The target is a Transposase IS30-like HTH domain-containing protein from Chelatococcus, or possibly one domain of it. Its sequence is: MRVPSRRLTDADAAIIKALMREGWLQSDIASLMGCNSGRIAEIASGSKFSDIAAADLHTADGASRLARLQVDWTLRIGRQLSAALRPSGTFF

The site is a long, largely hydrophobic helical face, together with a neighbouring helix and nearby loops. The starting design is an 88-residue minibinder with three helices: MSKIEKAFFRMHRIMKEFLEKFPDAPNEEKAELYKEMAELFEEMEEVFKENSSSFSDDNETIEEALRFFRNQAKTYRKEYERYAKKEQ

In silico complex, binder last:
Amino acid sequence: MRVPSRRLTDADAAIIKALMREGWLQSDIASLMGCNSGRIAEIASGSKFSDIAAADLHTADGASRLARLQVDWTLRIGRQLSAALRPSGTFF
Amino acid sequence: MSKIEKAFFRMHRIMKEFLEKFPDAPNEEKAELYKEMAELFEEMEEVFKENSSSFSDDNETIEEALRFFRNQAKTYRKEYERYAKKEQ
Repeated sequence: MRVPSRRLTDADAAIIKALMREGWLQSDIASLMGCNSGRIAEIASGSKFSDIAAADLHTADGASRLARLQVDWTLRIGRQLSAALRPSGTFF
Repeated sequence: MSKIEKAFFRMHRIMKEFLEKFPDAPNEEKAELYKEMAELFEEMEEVFKENSSSFSDDNETIEEALRFFRNQAKTYRKEYERYAKKEQ
């Protein structure tokens, strides 16, 4: 079981739906978003955020939001990798 | 600082530059920014593979990172190709 995820917003759901349309695996979307894959599955089934339209990742706004999520991902993974690099110290 | 740590700092810096430049870039520059991001993540996958022994007991985190880099490289390569097709 993955570590409990952060709460998703309408904007997050819009990005998630766009990534699903691009063919991303749900587990890969969950990794990017910093949440467990069950949250992605709820969106895919329509049980949550059913009224939220998919983002347009090709606009400047959509591309920038995706890149921002990728930056946040590097910070999260950097902290995990620092723990795995023991014994000498932190990564970030 | 390990090679992995140095690569992460470099990646973070380059991605911040993308965020700063992309919104106002003309379409030709947007295509080049996408290509540079694709090349970055292709390089990151290679660097992490070559230095994975630094994380010998945490295969799950390394595999997550490799999958992420591969997925980002493919995504940005596709975006670059979209612009290349439009320019023809």

All the structures and outcomes here are computed from a model, so treat them as plausible but untested.

At the start, binder helix 1 lies along the target from Ala60 to Leu81, while helix 3 reaches the target's Trp24, Asp28, Gln70 and Trp73. Each round makes one or two swaps in the working design, meaning the best binder so far, and is compared with it.

Round 1 changes glutamate 5 to arginine and phenylalanine 68 to tyrosine, and ranks far lower. Originally, Glu5 on helix 1 only grazes target Leu85, while Phe68 on helix 3 sits against target Leu32, Gln70 and Trp73. Burying a hydroxyl there may be costly, but the variant cannot be placed reliably on the target, and neither swap can be blamed alone.

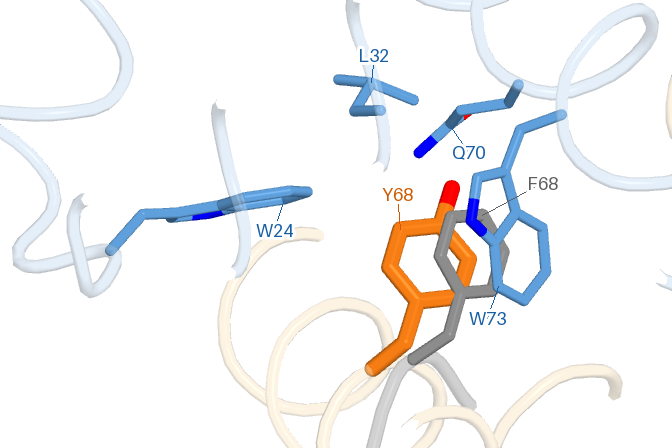
Phenylalanine 68 to tyrosine, with the old side chain gray, the new one orange, and target Trp24, Leu32, Gln70 and Trp73 blue. These views use one predicted model apiece and draw its polar contacts as dashes; the discussion ignores those that don't recur across predictions.

Round 2, glutamine 72 to asparagine, is expected to help greatly. The shorter amide on helix 3 still touches target Trp24 and hydrogen-bonds to target Gln70, though it stops packing against the latter. Contacts appear elsewhere, including binder Phe8 with target Trp73, so losing a methylene may let the helices settle together. This becomes the working design.

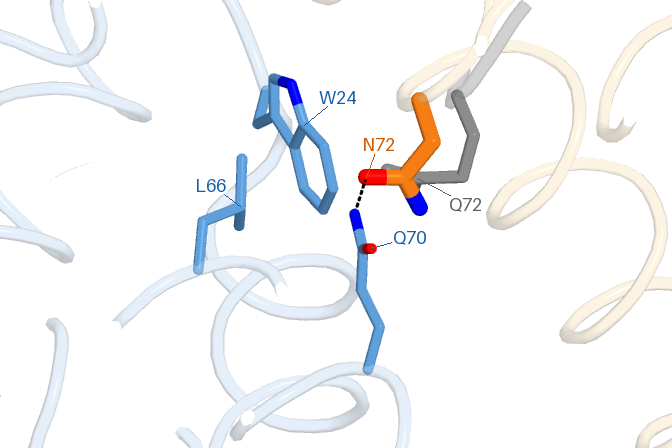
Glutamine 72 to asparagine, beside target Trp24, Leu66 and Gln70.

In round 3, glutamate 64 to histidine ranks far lower. Both side chains on helix 3 touch and hydrogen-bond to target Ser31, so the local contacts don't explain the drop. Elsewhere, binder Ala65 leaves target Trp73, and binder Lys86 loses its hydrogen bond to target His58.

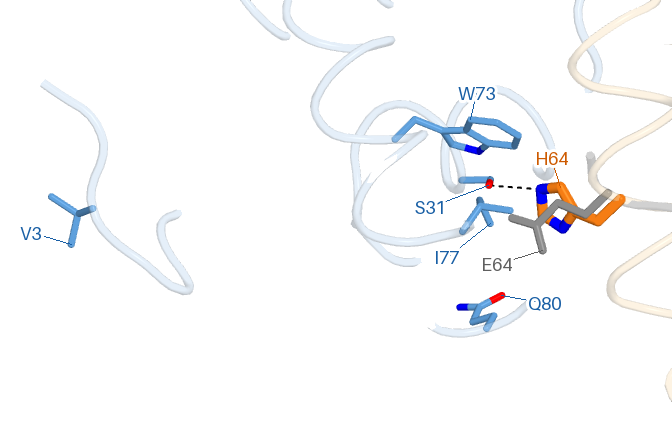
Glutamate 64 to histidine, near target Ser31, Trp73 and Ile77.

Round 4 pairs glutamate 5 to leucine with serine 54 to glutamate, and is expected to hurt. The binder docks differently: position 5 leaves target Leu85 and Phe91 for Trp24, Leu32, Leu66 and Gln70, and position 54 on helix 2 loses a backbone hydrogen bond to target Arg86. The leucine's new contacts therefore say little about its fit in the original arrangement.

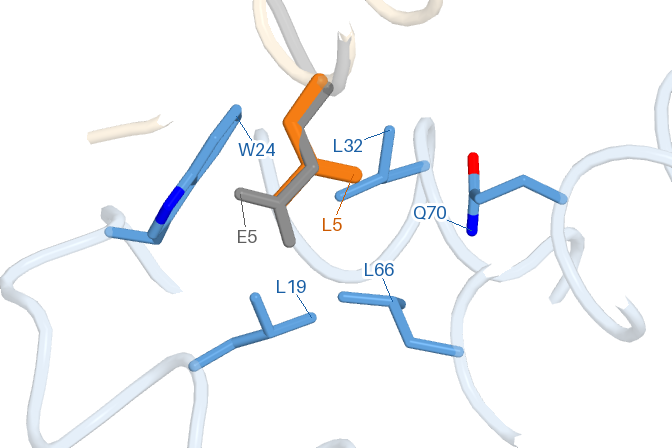
Glutamate 5 to leucine by target Trp24, Leu32, Leu66 and Gln70, with the old binder laid onto the new pose.

Arginine 82 to tyrosine, in round 5, ranks lower. The ring still rests on target His58 at the far end of helix 3, but a neutral side chain cannot keep arginine's salt bridge to target Asp56. Binder Asp57 and Lys86 also lose polar contacts, so that bridge may be only part of the story.

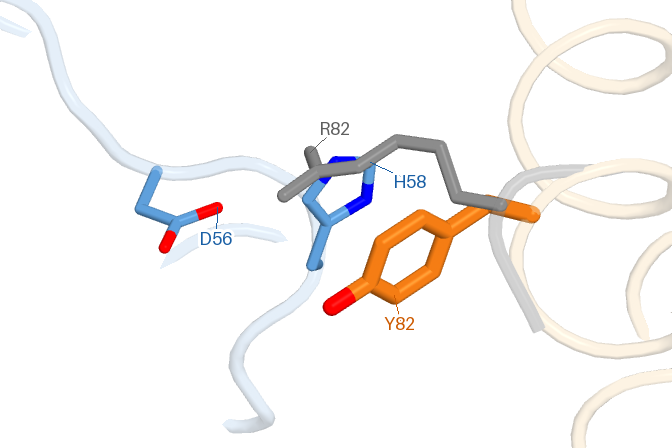
Arginine 82 to tyrosine, with target Asp56 and His58.

Round 6 swaps tyrosine 34 to leucine and glutamate 79 to methionine, and the pair ranks higher. On helix 3, Glu79 hydrogen-bonds to target His58 but sits near the like charge of target Glu22. Methionine removes that charge and lies against target Leu57 and Ala63, plausibly a better match. On helix 2, Leu34 gives up tyrosine's contacts with those same two residues. The credit cannot be divided, and both swaps are carried forward.

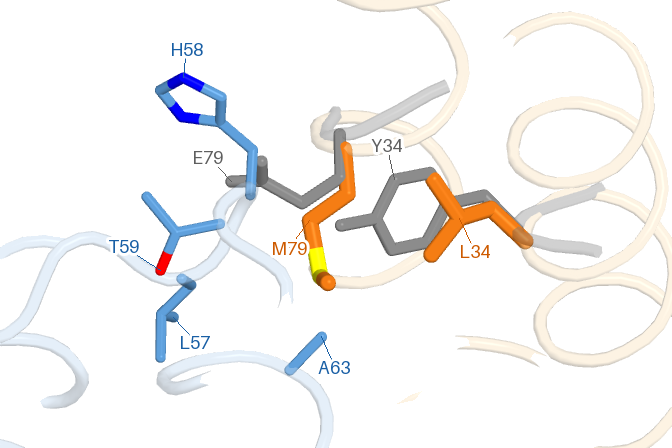
Glutamate 79 to methionine and tyrosine 34 to leucine, around target Leu57, His58 and Ala63.

Round 7 takes asparagine 71 to alanine, which is expected to hurt badly. Alanine still touches target Trp24 from helix 3 but cannot hydrogen-bond to target Asp28. Since this is a single swap, it suggests that the carboxylate needs its partner, although some contacts elsewhere also go.

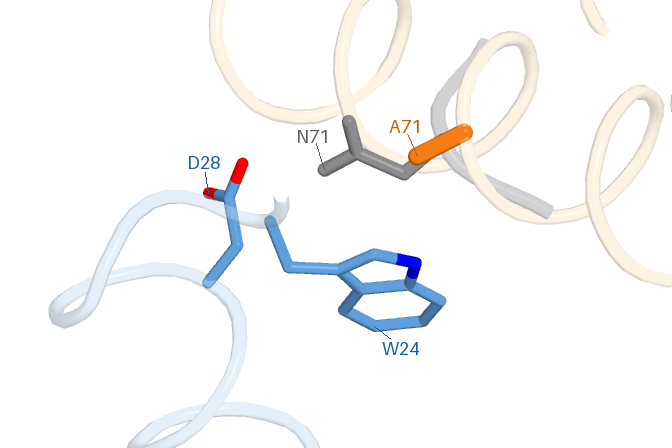
Asparagine 71 to alanine, facing target Trp24 and Asp28.

With arginine 67 to tyrosine, round 8 ranks far lower. Arg67, one helical turn from Asn71, forms a salt bridge with the same target Asp28. The variant has no dependable placement to inspect, but losing that charge pairing is a reasonable explanation.

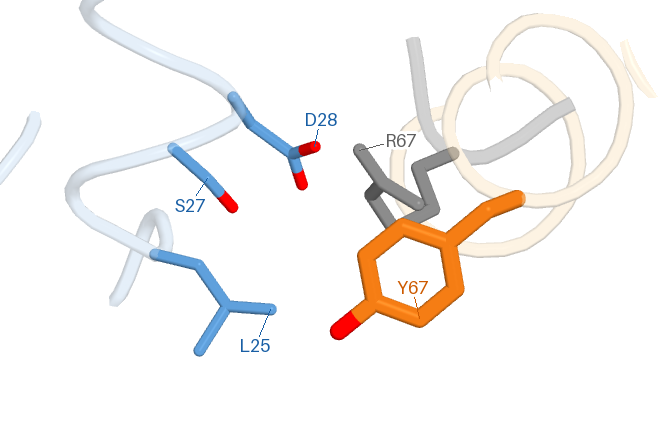
Arginine 67 to tyrosine, near target Leu25, Ser27 and Asp28.

Round 9 combines serine 54 to isoleucine with tyrosine 76 to serine, and ranks lower. Isoleucine makes firmer contact with target Leu85. On helix 3, however, Tyr76 covers target Leu66 and Gln70 and hydrogen-bonds to the latter, which serine scarcely reaches. The binder shifts, perhaps for lack of the ring's support.

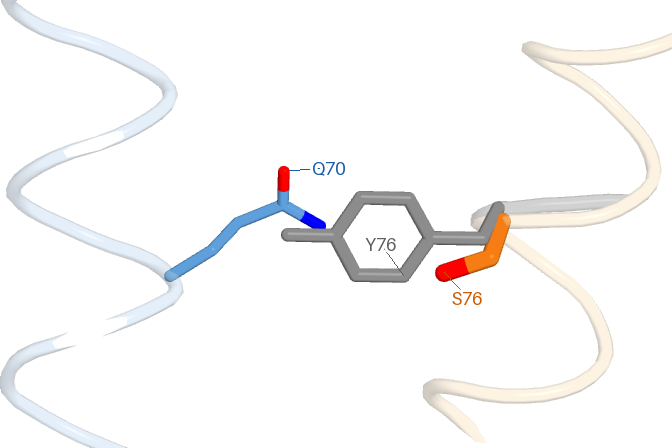
Tyrosine 76 to serine at target Gln70, with the old binder laid onto the new pose.

In round 10, phenylalanine 8 to tyrosine and phenylalanine 55 to leucine are together expected to hurt a great deal. Tyr8 on helix 1 gains a hydrogen bond to the backbone of target Thr74 but loses target Leu81. In the binder's loop, Leu55 keeps target Leu85 while letting go of Leu81 and Ala84. Thinner hydrophobic cover over Leu81 could outweigh the new bond.

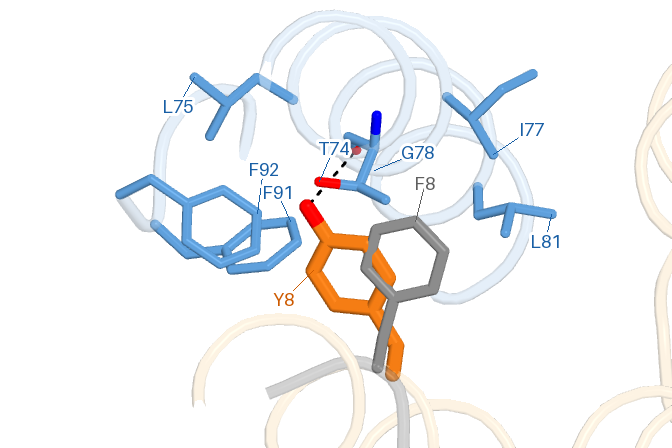
Phenylalanine 8 to tyrosine, among target Thr74, Gly78 and Leu81.

Round 11 tries serine 56 to tyrosine with glutamate 64 to methionine, and ranks about level. The loop tyrosine keeps a backbone hydrogen bond to target Ala84 and spreads over Ala84, Leu85 and Arg86. Methionine trades the hydrogen bond to target Ser31 for contact with target Ile77. Gains and losses may cancel, and the working design stays unchanged.

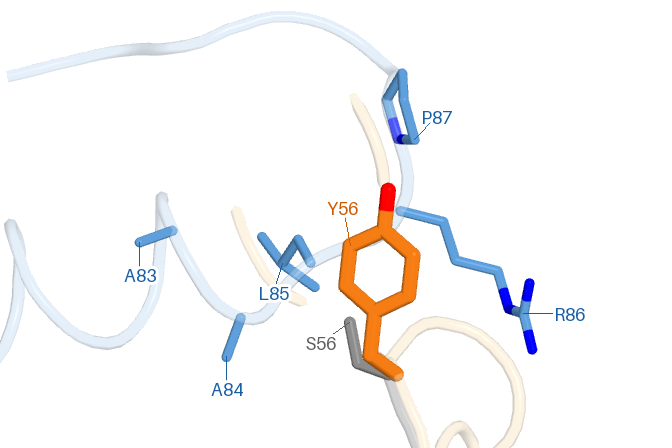
Serine 56 to tyrosine, alongside target Ala84, Leu85 and Arg86.

Methionine 15 to isoleucine and arginine 82 to histidine, the swaps of round 12, are expected to help. On helix 1, isoleucine keeps target Gln70 and Val71 and exchanges Thr74 for Ala67, a surface that may suit a compact, branched side chain. His82 retains packing and a hydrogen bond with target His58, whereas the earlier tyrosine only packed there. The salt bridge to target Asp56 goes, so it appears dispensable here. Both swaps join the working design, their separate contributions unknown.

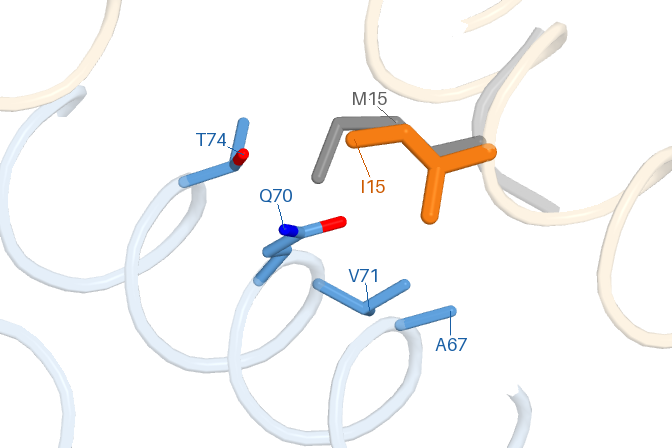
Methionine 15 to isoleucine, against target Ala67, Gln70, Val71 and Thr74.

Round 13 changes glutamate 5 to leucine and phenylalanine 69 to leucine, and ranks lower. Position 5 moves from target Leu85 to Ser82. On helix 3, Leu69 no longer holds the contact that phenylalanine makes with target Trp73, possibly because it lacks the ring's reach.

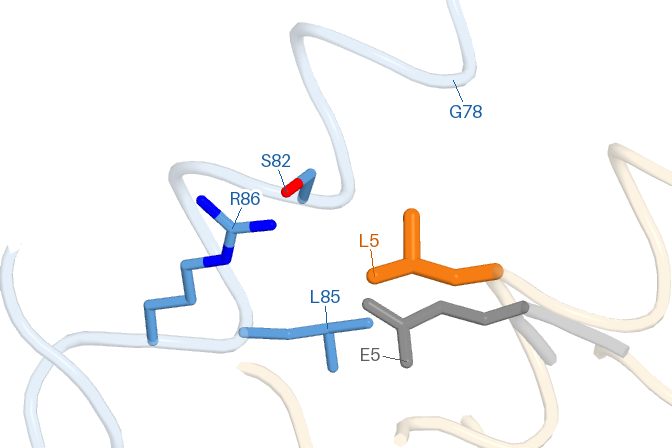
Glutamate 5 to leucine, near target Ser82 and Leu85.

Round 14 joins phenylalanine 22 to tyrosine with phenylalanine 69 to leucine, and is expected to hurt. Tyr22 on helix 1 keeps target Ala60 and Ala63 and adds a hydrogen bond to the backbone of target His58. Leu69 again loses target Trp73, making it the likelier culprit in both rounds, although it is never tested alone.

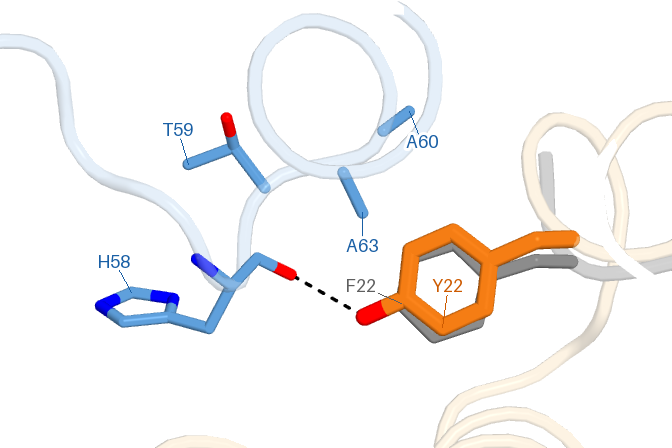
Phenylalanine 22 to tyrosine, with target His58, Ala60 and Ala63.

In round 15, histidine 12 to tryptophan plus asparagine 71 to lysine ranks lower. On helix 1, tryptophan turns glancing contacts into packing against target Thr74, Leu75 and Phe92. Lysine, despite its positive charge, bonds to the backbone of target Gly23 instead of to Asp28. As with alanine, losing that link may be the cost.

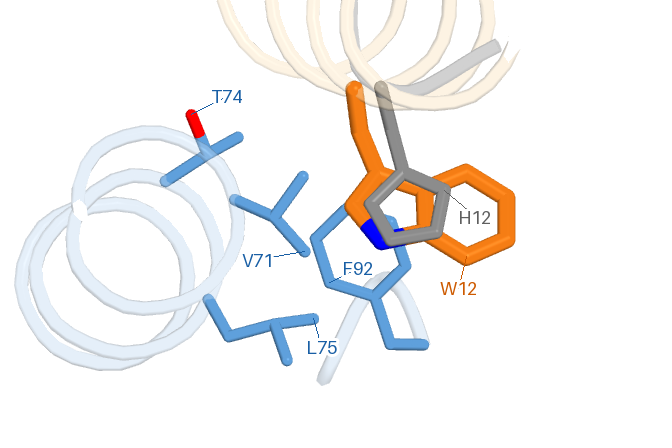
Histidine 12 to tryptophan, beside target Thr74, Leu75 and Phe92.

Round 16 makes phenylalanine 8 to serine and asparagine 72 to glutamine, a combination expected to hurt. Phe8 spans target Trp73, Thr74, Ile77, Gly78 and Leu81, and the small, polar serine holds none of them steadily. Gln72 still bonds to target Gln70 but reverses round 2, so both swaps may contribute.

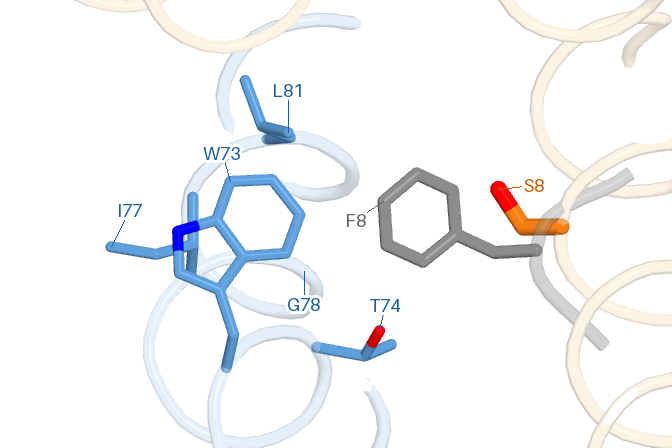
Phenylalanine 8 to serine, opposite target Trp73, Thr74, Ile77, Gly78 and Leu81.

The best design overall is the working design from round 12, which ranks far higher than the start and has a confidently predicted interface. It carries Ile15, Leu34, Asn72, Met79 and His82: MSKIEKAFFRMHRIIKEFLEKFPDAPNEEKAELLKEMAELFEEMEEVFKENSSSFSDDNETIEEALRFFRNNAKTYRKMYEHYAKKEQ

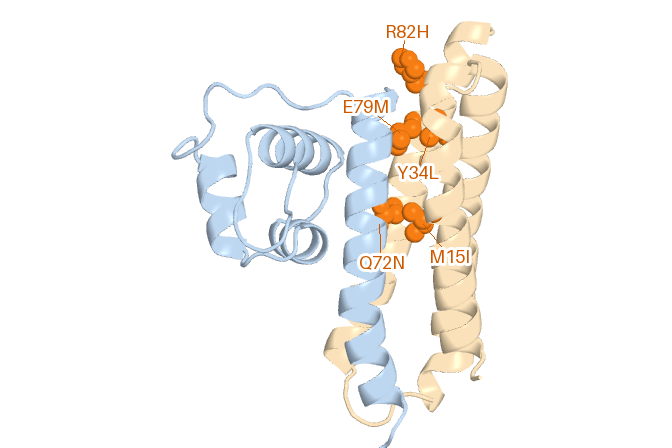
The final complex, with the target pale blue, the binder pale orange, and side chains changed from the start as orange spheres.

For this target, the predictions favor a continuous hydrophobic strip along its long helix. Binder Phe8 and Phe55 cover target Leu81, Phe68 and Phe69 meet target Trp73, and Ile15, Phe18, Leu19 and Phe22 follow the target from Val71 back to Ala60. Around target Gln70, they favor the short amide of Asn72 and the hydrogen-bonding ring of Tyr76. Target Asp28 is best served by a positive Arg67 and a hydrogen-bond donor like Asn71. Near target Leu57 and His58, nonpolar Met79 and hydrogen-bonding His82 fit well, though that evidence comes from paired swaps.

The predictions argue against shrinking the binder's interface aromatics, removing either partner of target Asp28, or placing histidine at binder position 64, and they suggest caution over adding hydroxyls to Phe8 or Phe68. Extra contacts at the edge of the site are not expected to make up for losing these central ones.